The binder in this study covered a surface made of several strands and the loops beside them, where exposed hydrophobic side chains lay among polar and charged ones. That surface belongs to a DUF3892 domain-containing protein from an unclassified member of the Parcubacteria group, and the binder was a nanobody. All structures and outcomes here were computed, and none came from an assay.

Target sequence: MAVRITEIAPKITPRPENVVVAHSSIQNFKWVNEQTLQTGVSSLPVMFDWIVNKKGQAFVKIGNNLPVPVFGTVAPTGQQYLRCLRNSSWSDELLELPLIIS

Starting nanobody: QVQLVESGGGLVQAGGSLRLSCAASGITSSILVMGWYRQAPGKERELVAGIFAEFPMTYYADSVKGRFTISRDNAKNTVYLQMNSLKPEDTAVYYCAADLLRSTGGLYWGQGTQVTVSS

In silico complex, binder last:
């Protein structure tokens, strides 16, 4: 099963003119199943466990670029988060996604 | 040293089918993802389909979903694009592209293969 992550939400979303979202602050992910077209929203712990422990497959598609795979990683503090891998480097495509409007 | 060679283009009637192939050679690192782009005259190059080498995931542009199928043969470092129910608006030069694990820059590109769909 493979999903395309389409939108993100931070744990806390302030309402200033500028909203800053860092990878470690993303708490929820909206996704679409590419085979069934079913959509859903999953929390960071659920997505991390699915990708890392259950070998779930996720990717992001930004504009006209090739799709970029999403992997789980752990910060030096022990915090789990998700990040894209492009050209042998961690990359920031998740931060380019629209915010989930709830 | 990395070379992508497309084949399988040609002239076909609307409603017909073609199968494109892209063979990669000179690979010194793992391929992450390969895809097909197309460019019609006077238009920007657009991503048509993509496939990951290590995962059973595919992507299709909305304009080709249900008509085109991308597949791969990892032993040959080759991807295929099966194009069915072709329309005149599918007329374009089709380019293969690859993103490699140890790439130093952007994508690797093939030279392109012409697909012409007549009405």
């Amino acid at each position: 099963m493979a999903v395309r992550i389409t939108e993100i939400a931070p744990k806390i979303t302030p309402r200033p003119e500028n909203v800053v979202v860092a990878h470690s602050s993303i708490q929820n992910f909206k996704w679409v199943n590419e085979q069934t077209l079913q959509t859903g929203v999953s929390s960071l712990p659920v997505m991390f466990d699915w990708i890392v422990n259950k070998k779930g497959q996720a990717f992001v598609k930004i504009g006209n670029n090739l799709p970029v795979p999403v992997f789980g990683t752990v910060a030096p503090t022990g915090q789990q988060y998700l990040r894209c891998l492009r050209n042998s480097s961690w990359s920031d495509e998740l931060l380019e996604l629209p915010l989930i409007i709830s | 040293q990395v070379q992508l060679v497309e084949s399988g283009g040609g002239l076909v009637q609307a409603g017909g089918s073609l199968r494109l192939s892209c063979a990669a050679s000179g690979i010194t690192s793992s391929i992450l993802v390969m895809g097909w782009y197309r460019q019609a005259p006077g238009k920007e190059r657009e991503l048509v389909a993509g496939i990951f080498a290590e995962f059973p995931m595919t992507y299709y542009a909305d304009s080709v979903k249900g008509r085109f199928t991308i597949s791969r043969d990892n032993a040959k470092n080759t991807v295929y694009l099966q194009m069915n129910s072709l329309k005149p608006e599918d007329t374009a030069v089709y380019y293969c592209a690859a993103d490699l694990l140890r790439s130093t820059g952007g994508l690797y590109w093939g030279q392109g293969t012409q697909v012409t769909v007549s009405s």

Residues are numbered sequentially along each chain, without an antibody numbering scheme. In the starting model, the nanobody's framework met the target's Lys61, Asn64 and Leu66, CDR2 covered the patch around the target's Phe59 and Pro69, and CDR3 reached the target's Asn87 and Ser88. A script chose the edits, all on the nanobody, and each candidate was built on the incumbent, the best design so far.

## Candidate 1: Leu100Pro/Leu101Val/Leu107Gly

In CDR3, Leu100 grazed the target's Asn87, Leu101 packed against and hydrogen-bonded to its Ser88, and Leu107 rested on its Leu66. With these edits included, the binder was predicted to track the incumbent closely. Pro100 now met Arg86 and Val101 met Leu66, while Gly107 made no steady contact and the binder's Tyr59 lost the target's Pro67. Gains may have offset losses, and the starting design stayed.

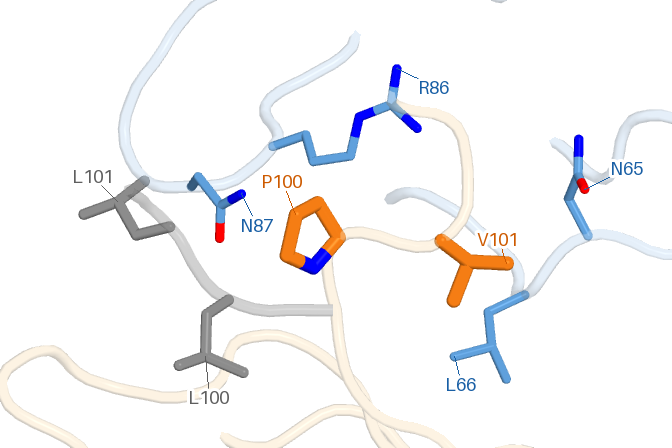
Leu101Val and Leu100Pro near the target's Asn65, Leu66, Arg86 and Asn87, with the old binder laid onto the new pose; close-ups show old side chains in gray, new ones in orange and target residues in blue. These views use one predicted model apiece and draw its polar contacts as dashes; the description keeps to bonds found in a majority of the models.

## Candidate 2: Tyr59Ile

Tyr59, in CDR2, lay against the target's Lys61 and Pro67. The binder bearing Tyr59Ile underperformed the incumbent in the model. Its pose was uncertain, but a short, branched side chain plausibly could not replace a broad ring against lysine and proline.

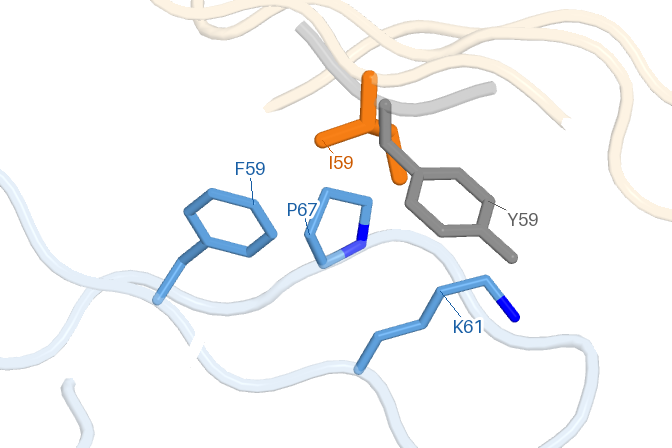
Tyr59Ile beside the target's Phe59, Lys61 and Pro67.

## Candidate 3: Pro56Gln

Pro56, also in CDR2, packed against the target's Gln57. Pro56Gln was predicted to leave binding essentially unchanged. The glutamine only brushed Gln57, suggesting that this contact contributed little, and proline stayed.

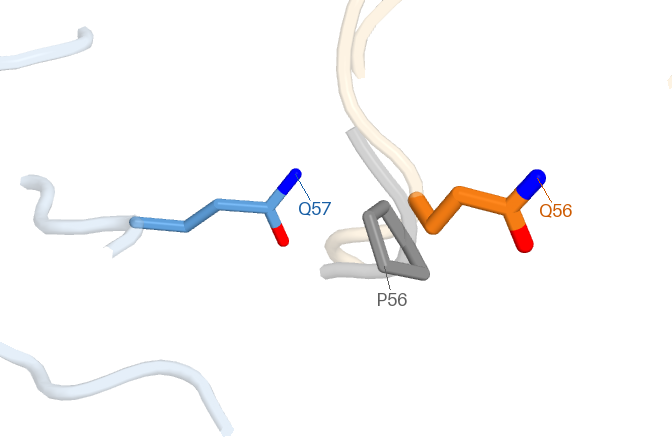
Pro56Gln beside the target's Gln57.

## Candidate 4: Tyr59Gln

This edit put a flexible amide in place of the ring that touched the target's Lys61 and Pro67. Its computed effect on binding was unfavorable. No reliable pose emerged, though the result suggested that polarity alone could not stand in for tyrosine.

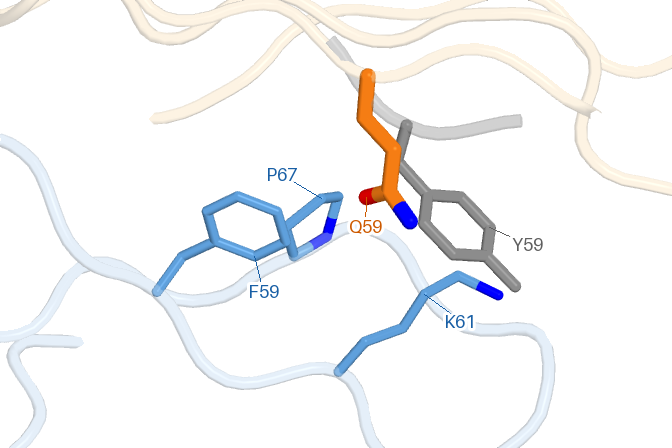
Tyr59Gln with the target's Phe59, Lys61 and Pro67.

## Candidate 5: Tyr59Phe

Here the ring that met the target's Lys61 and Pro67 remained, and only its hydroxyl went. My read of the prediction: probably a loss in affinity. The pose was again uncertain. Tyrosine's hydroxyl apparently mattered, although the starting contacts showed no hydrogen bond to the target that would explain why.

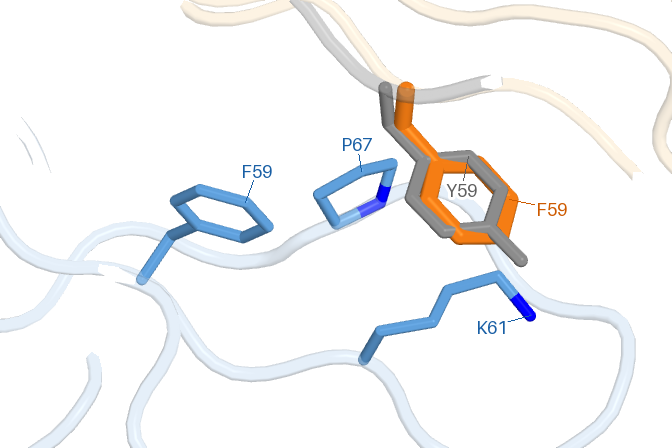
Tyr59Phe near the target's Phe59, Lys61 and Pro67.

## Candidate 6: Val33Ile

Val33, in CDR1, sat against the target's Leu66. The model returned about the same binding for Val33Ile. The extra carbon seemed tolerated, but the new side chain could not be placed with confidence, and valine stayed.

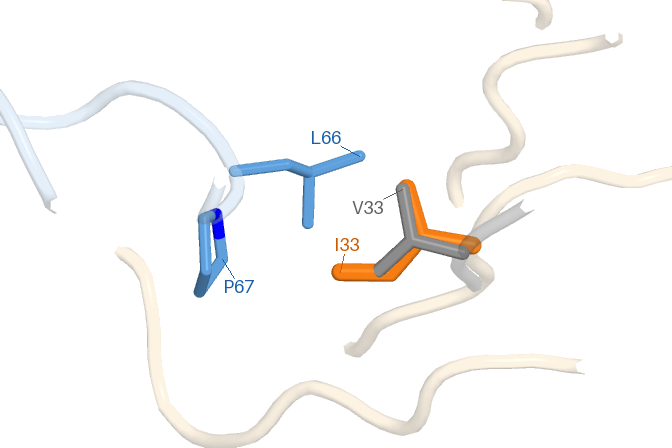
Val33Ile beside the target's Leu66 and Pro67.

## Candidate 7: Asp99Tyr

Asp99, in CDR3, made only glancing contact with the target's Leu66, Arg86 and Asn87. With Asp99Tyr in place, the binder was expected to underperform the incumbent. There was no dependable pose, so either added bulk or the loss of a negative charge near Arg86 could have been responsible.

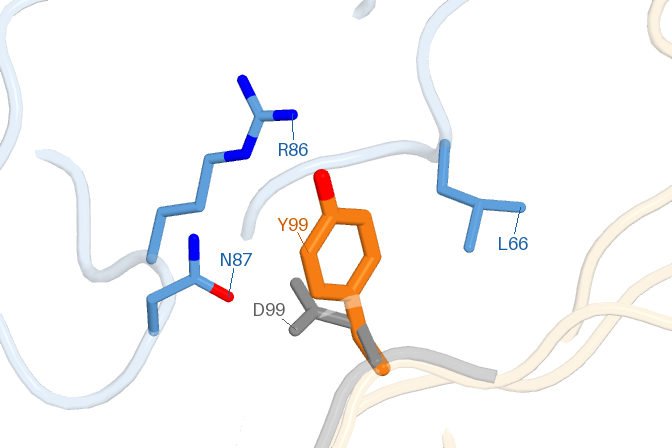
Asp99Tyr laid onto the earlier pose, with the target's Leu66, Arg86 and Asn87.

## Candidate 8: Phe55Asp

Phe55, in CDR2, touched the target's Gln57, Pro69 and Phe71. The binder bearing Phe55Asp performed like the incumbent in the model and was not carried forward. Its pose was unresolved, but tolerance of so drastic a swap hinted that the ring was dispensable.

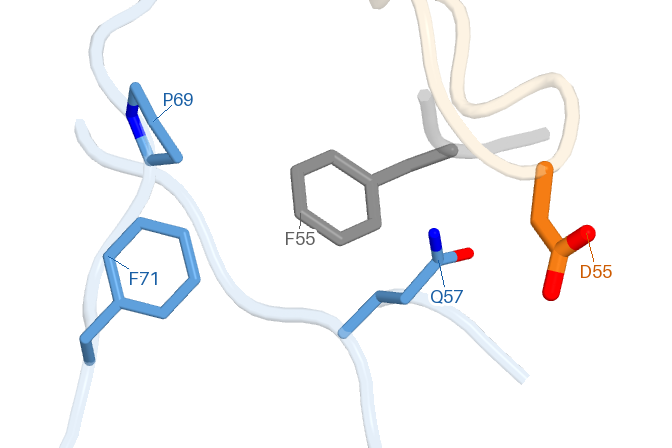
Phe55Asp near the target's Gln57, Pro69 and Phe71.

## Candidate 9: Asp99Ser

Serine replaced the aspartate that skimmed the target's Leu66, Arg86 and Asn87. Asp99Ser was predicted to weaken binding, and gave no trustworthy pose. With both a small and a large neutral residue faring worse, lost charge became a likelier explanation than crowding.

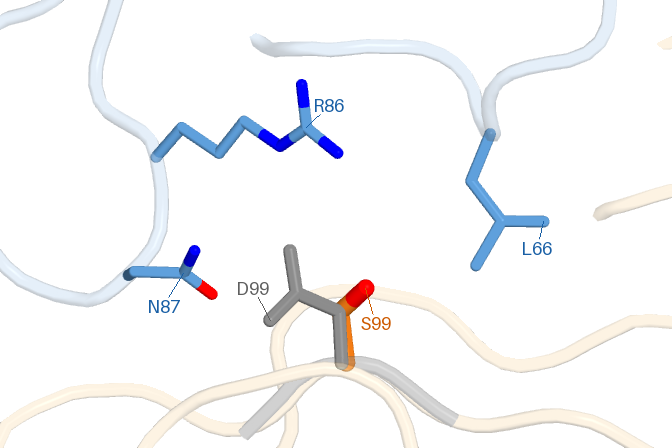
Asp99Ser laid onto the earlier pose, with the target's Leu66, Arg86 and Asn87.

## Candidate 10: Leu32Phe/Phe52His/Tyr59Asn

Leu32 in CDR1 grazed the target's Asn87. In CDR2, Phe52 covered the target's Phe59, Pro67, Val68 and Pro69, and Tyr59 met its Lys61 and Pro67. The combined effect on computed binding was unfavorable, and the pose was unclear. Losing Tyr59 had been costly before, but no single edit could be blamed here.

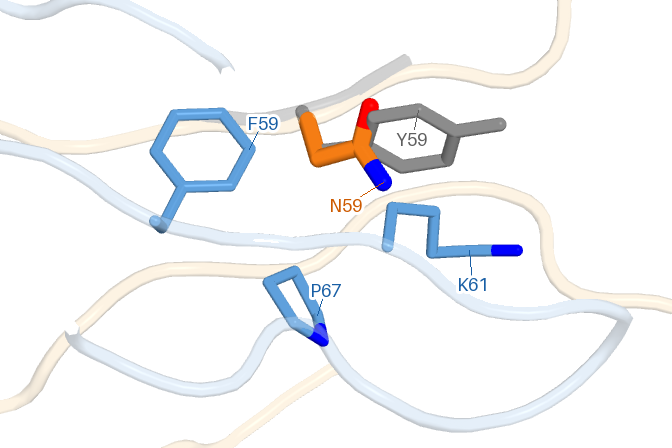
Tyr59Asn laid onto the earlier pose, with the target's Phe59, Lys61 and Pro67.

## Candidate 11: Phe52Arg

This edit changed only the ring lying on the target's Phe59, Pro67, Val68 and Pro69. I read the prediction as a probable loss in affinity. The model settled on no pose, but a charged side chain would be expected to suit that hydrophobic patch poorly.

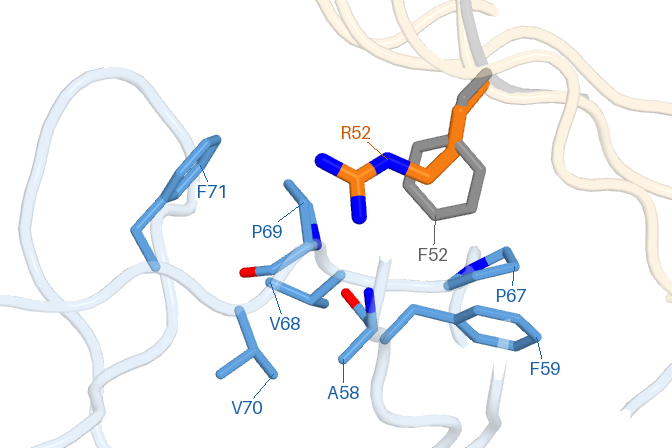
Phe52Arg laid onto the earlier pose, with target residues including Phe59, Pro67, Val68 and Pro69.

## Candidate 12: Ser103Tyr

Ser103, in CDR3, hydrogen-bonded to the target's Asn87. Modelled binding came out about the same with Ser103Tyr, so serine stayed. That bond may have been expendable, though an uncertain pose left open whether tyrosine made up for it.

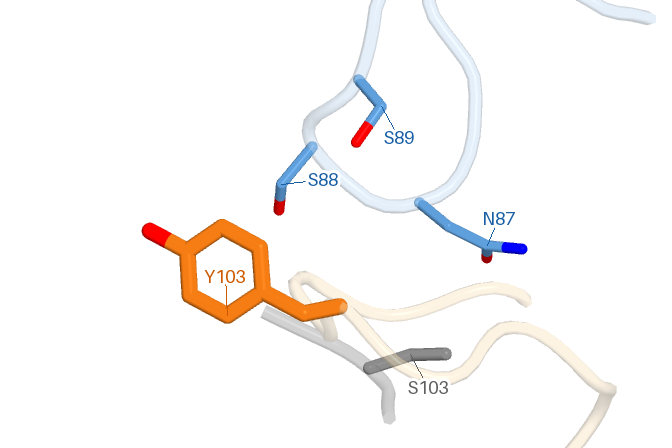
Ser103Tyr laid onto the earlier pose, with the target's Asn87, Ser88 and Ser89.

## Candidate 13: Thr58Lys

Thr58, in CDR2, scarcely reached the target's Phe59. With Thr58Lys included, the binder was predicted to keep pace with the incumbent, without displacing it. The pose was doubtful, but a position so little involved could plausibly leave a lysine in solvent.

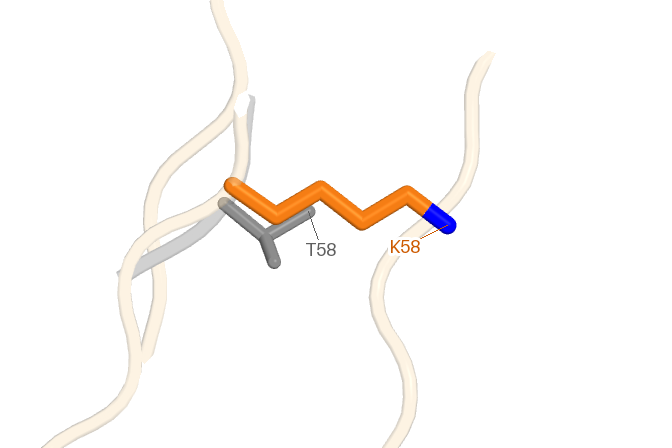
Thr58Lys, with no target residue close enough to be drawn.

## Candidate 14: Phe55Asn

A small amide replaced the ring touching the target's Gln57, Pro69 and Phe71. The binder bearing Phe55Asn performed like the incumbent in the model. Asn55 kept only the Gln57 contact, while the binder's Pro56 lost its own. As with aspartate, phenylalanine seemed to offer little net advantage, though it stayed in place.

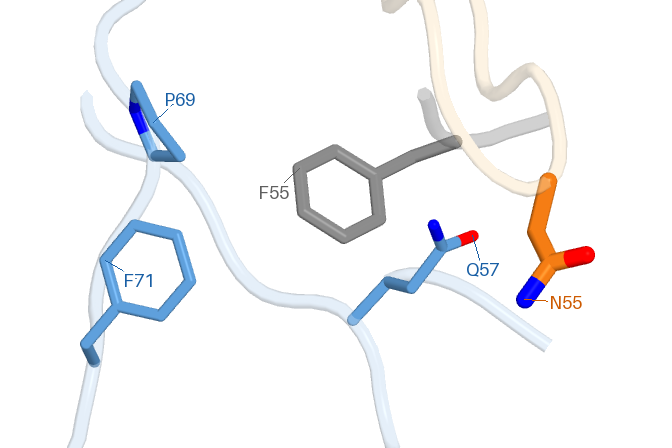
Phe55Asn with the target's Gln57, Pro69 and Phe71.

## Candidate 15: Phe52Val

Valine offered a smaller hydrophobic side chain where Phe52 spanned the target's Phe59, Pro67, Val68 and Pro69. Phe52Val was predicted to weaken binding. No convincing pose emerged, but taken with arginine, the result suggested that the patch needed a broad nonpolar face.

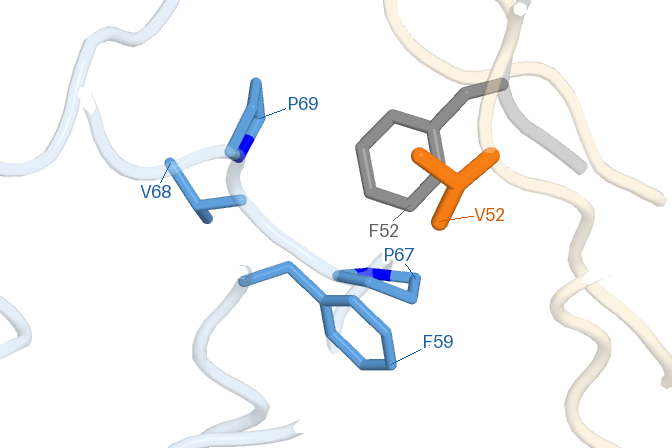
Phe52Val near the target's Phe59, Pro67, Val68 and Pro69.

## Candidate 16: Leu107Ile

Leu107, in CDR3, rested on the target's Leu66. The computed effect of Leu107Ile on binding was strongly favorable, and this candidate became the incumbent. Ile107 still met Leu66, while the binder's Val33 gained the target's Pro67 and its Tyr59 lost it. Branching closer to the backbone may have improved the fit or steadied the loop, but the contacts did not explain so large a gain.

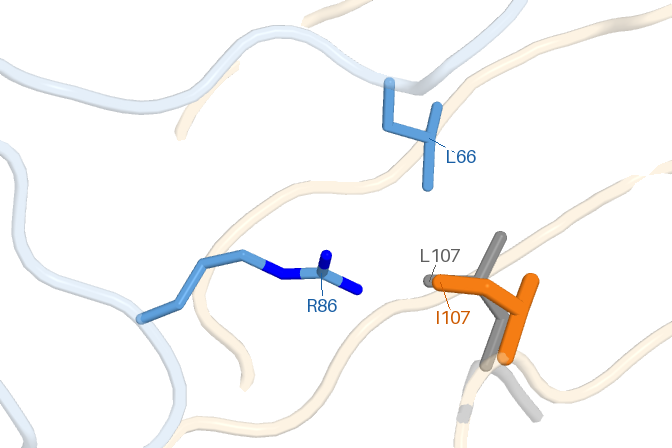
Leu107Ile beside the target's Leu66 and Arg86.

## Candidate 17: Phe55Leu

In the new incumbent, Phe55 lay on the target's Pro69 and Phe71. My read of the prediction for Phe55Leu: probably a gain in affinity, so it joined Ile107 in the incumbent. Leu55 kept both partners, and the target's Pro67 passed from the binder's Val33 back to its Tyr59. Leucine perhaps fitted more comfortably than a rigid ring while supplying the nonpolar surface that aspartate and asparagine lacked, though those were tried before Leu107Ile.

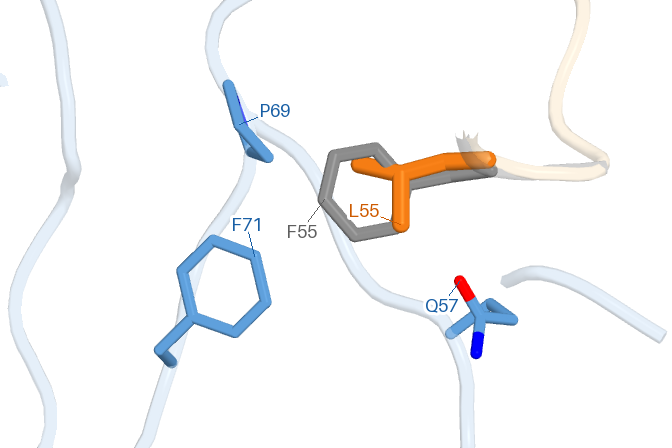
Phe55Leu with the target's Gln57, Pro69 and Phe71.

## Candidate 18: Leu32His/Ala53Met/Leu101Pro

By now Leu32 in CDR1 touched the target's Pro69, Ala53 in CDR2 had no steady partner, and Leu101 in CDR3 hydrogen-bonded through its backbone to the target's Ser88. The model gave improved binding, and all three edits were kept.

His32 packed against Asn87 and hydrogen-bonded to Ser88. Pro101 gave up the Ser88 bonds and lay against Asn87, while Met53 made no lasting contact. The binder's Asp99 and Leu100 backbone gained hydrogen bonds to Asn87, and the target's Pro67 returned from Tyr59 to Val33. A better polar match around this target loop was a plausible cause, but no edit was isolated.

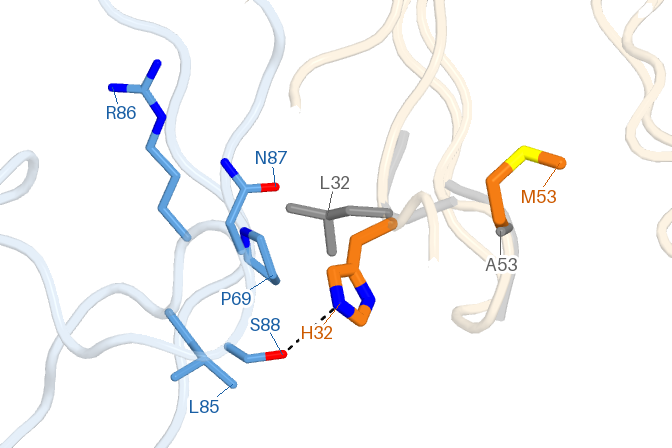
Leu32His and Ala53Met with the target's Pro69, Leu85, Arg86, Asn87 and Ser88.

## What the target wants

The best design overall carried Leu32His/Ala53Met/Phe55Leu/Leu101Pro/Leu107Ile. It was predicted to bind far better than the start, with a confidently modelled interface.

Final nanobody: QVQLVESGGGLVQAGGSLRLSCAASGITSSIHVMGWYRQAPGKERELVAGIFMELPMTYYADSVKGRFTISRDNAKNTVYLQMNSLKPEDTAVYYCAADLPRSTGGIYWGQGTQVTVSS

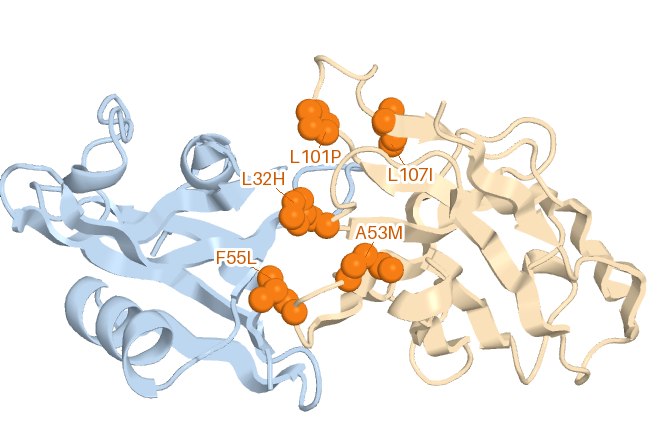
The final complex, with the target in pale blue, the binder in pale orange and side chains that differ from the start as orange spheres.

The predictions favored nonpolar cover for the target's Phe59 and its stretch from Leu66 to Phe71. On the binder, that meant a broad ring at Phe52, leucine at 55 and a small aliphatic residue at 33. Isoleucine at 107 gave the largest predicted step, although its Leu66 contact was not evident in the final model. The binder's Met57 added packing, and framework residues Tyr37, Arg45 and Leu47 hydrogen-bonded to the target's Asn64, but none of these was tested by an edit.

Position 59 of the binder favored tyrosine, hydroxyl included, which ended up against the target's Arg4, Phe59 and Lys61. The target's loop around Asn87 suited polar partners: in the final model, the binder's Asp99 formed a salt bridge with Arg86 and a hydrogen bond to Asn87, while His32 bonded to Ser88.

The substitutions tried at binder positions 56, 58 and 103 made little predicted difference. The binder's Lys65 remained near the target's Arg4, an untested pairing of like charges. Above all, the predictions argued against shrinking or charging Phe52, replacing Tyr59, or removing the negative charge at Asp99.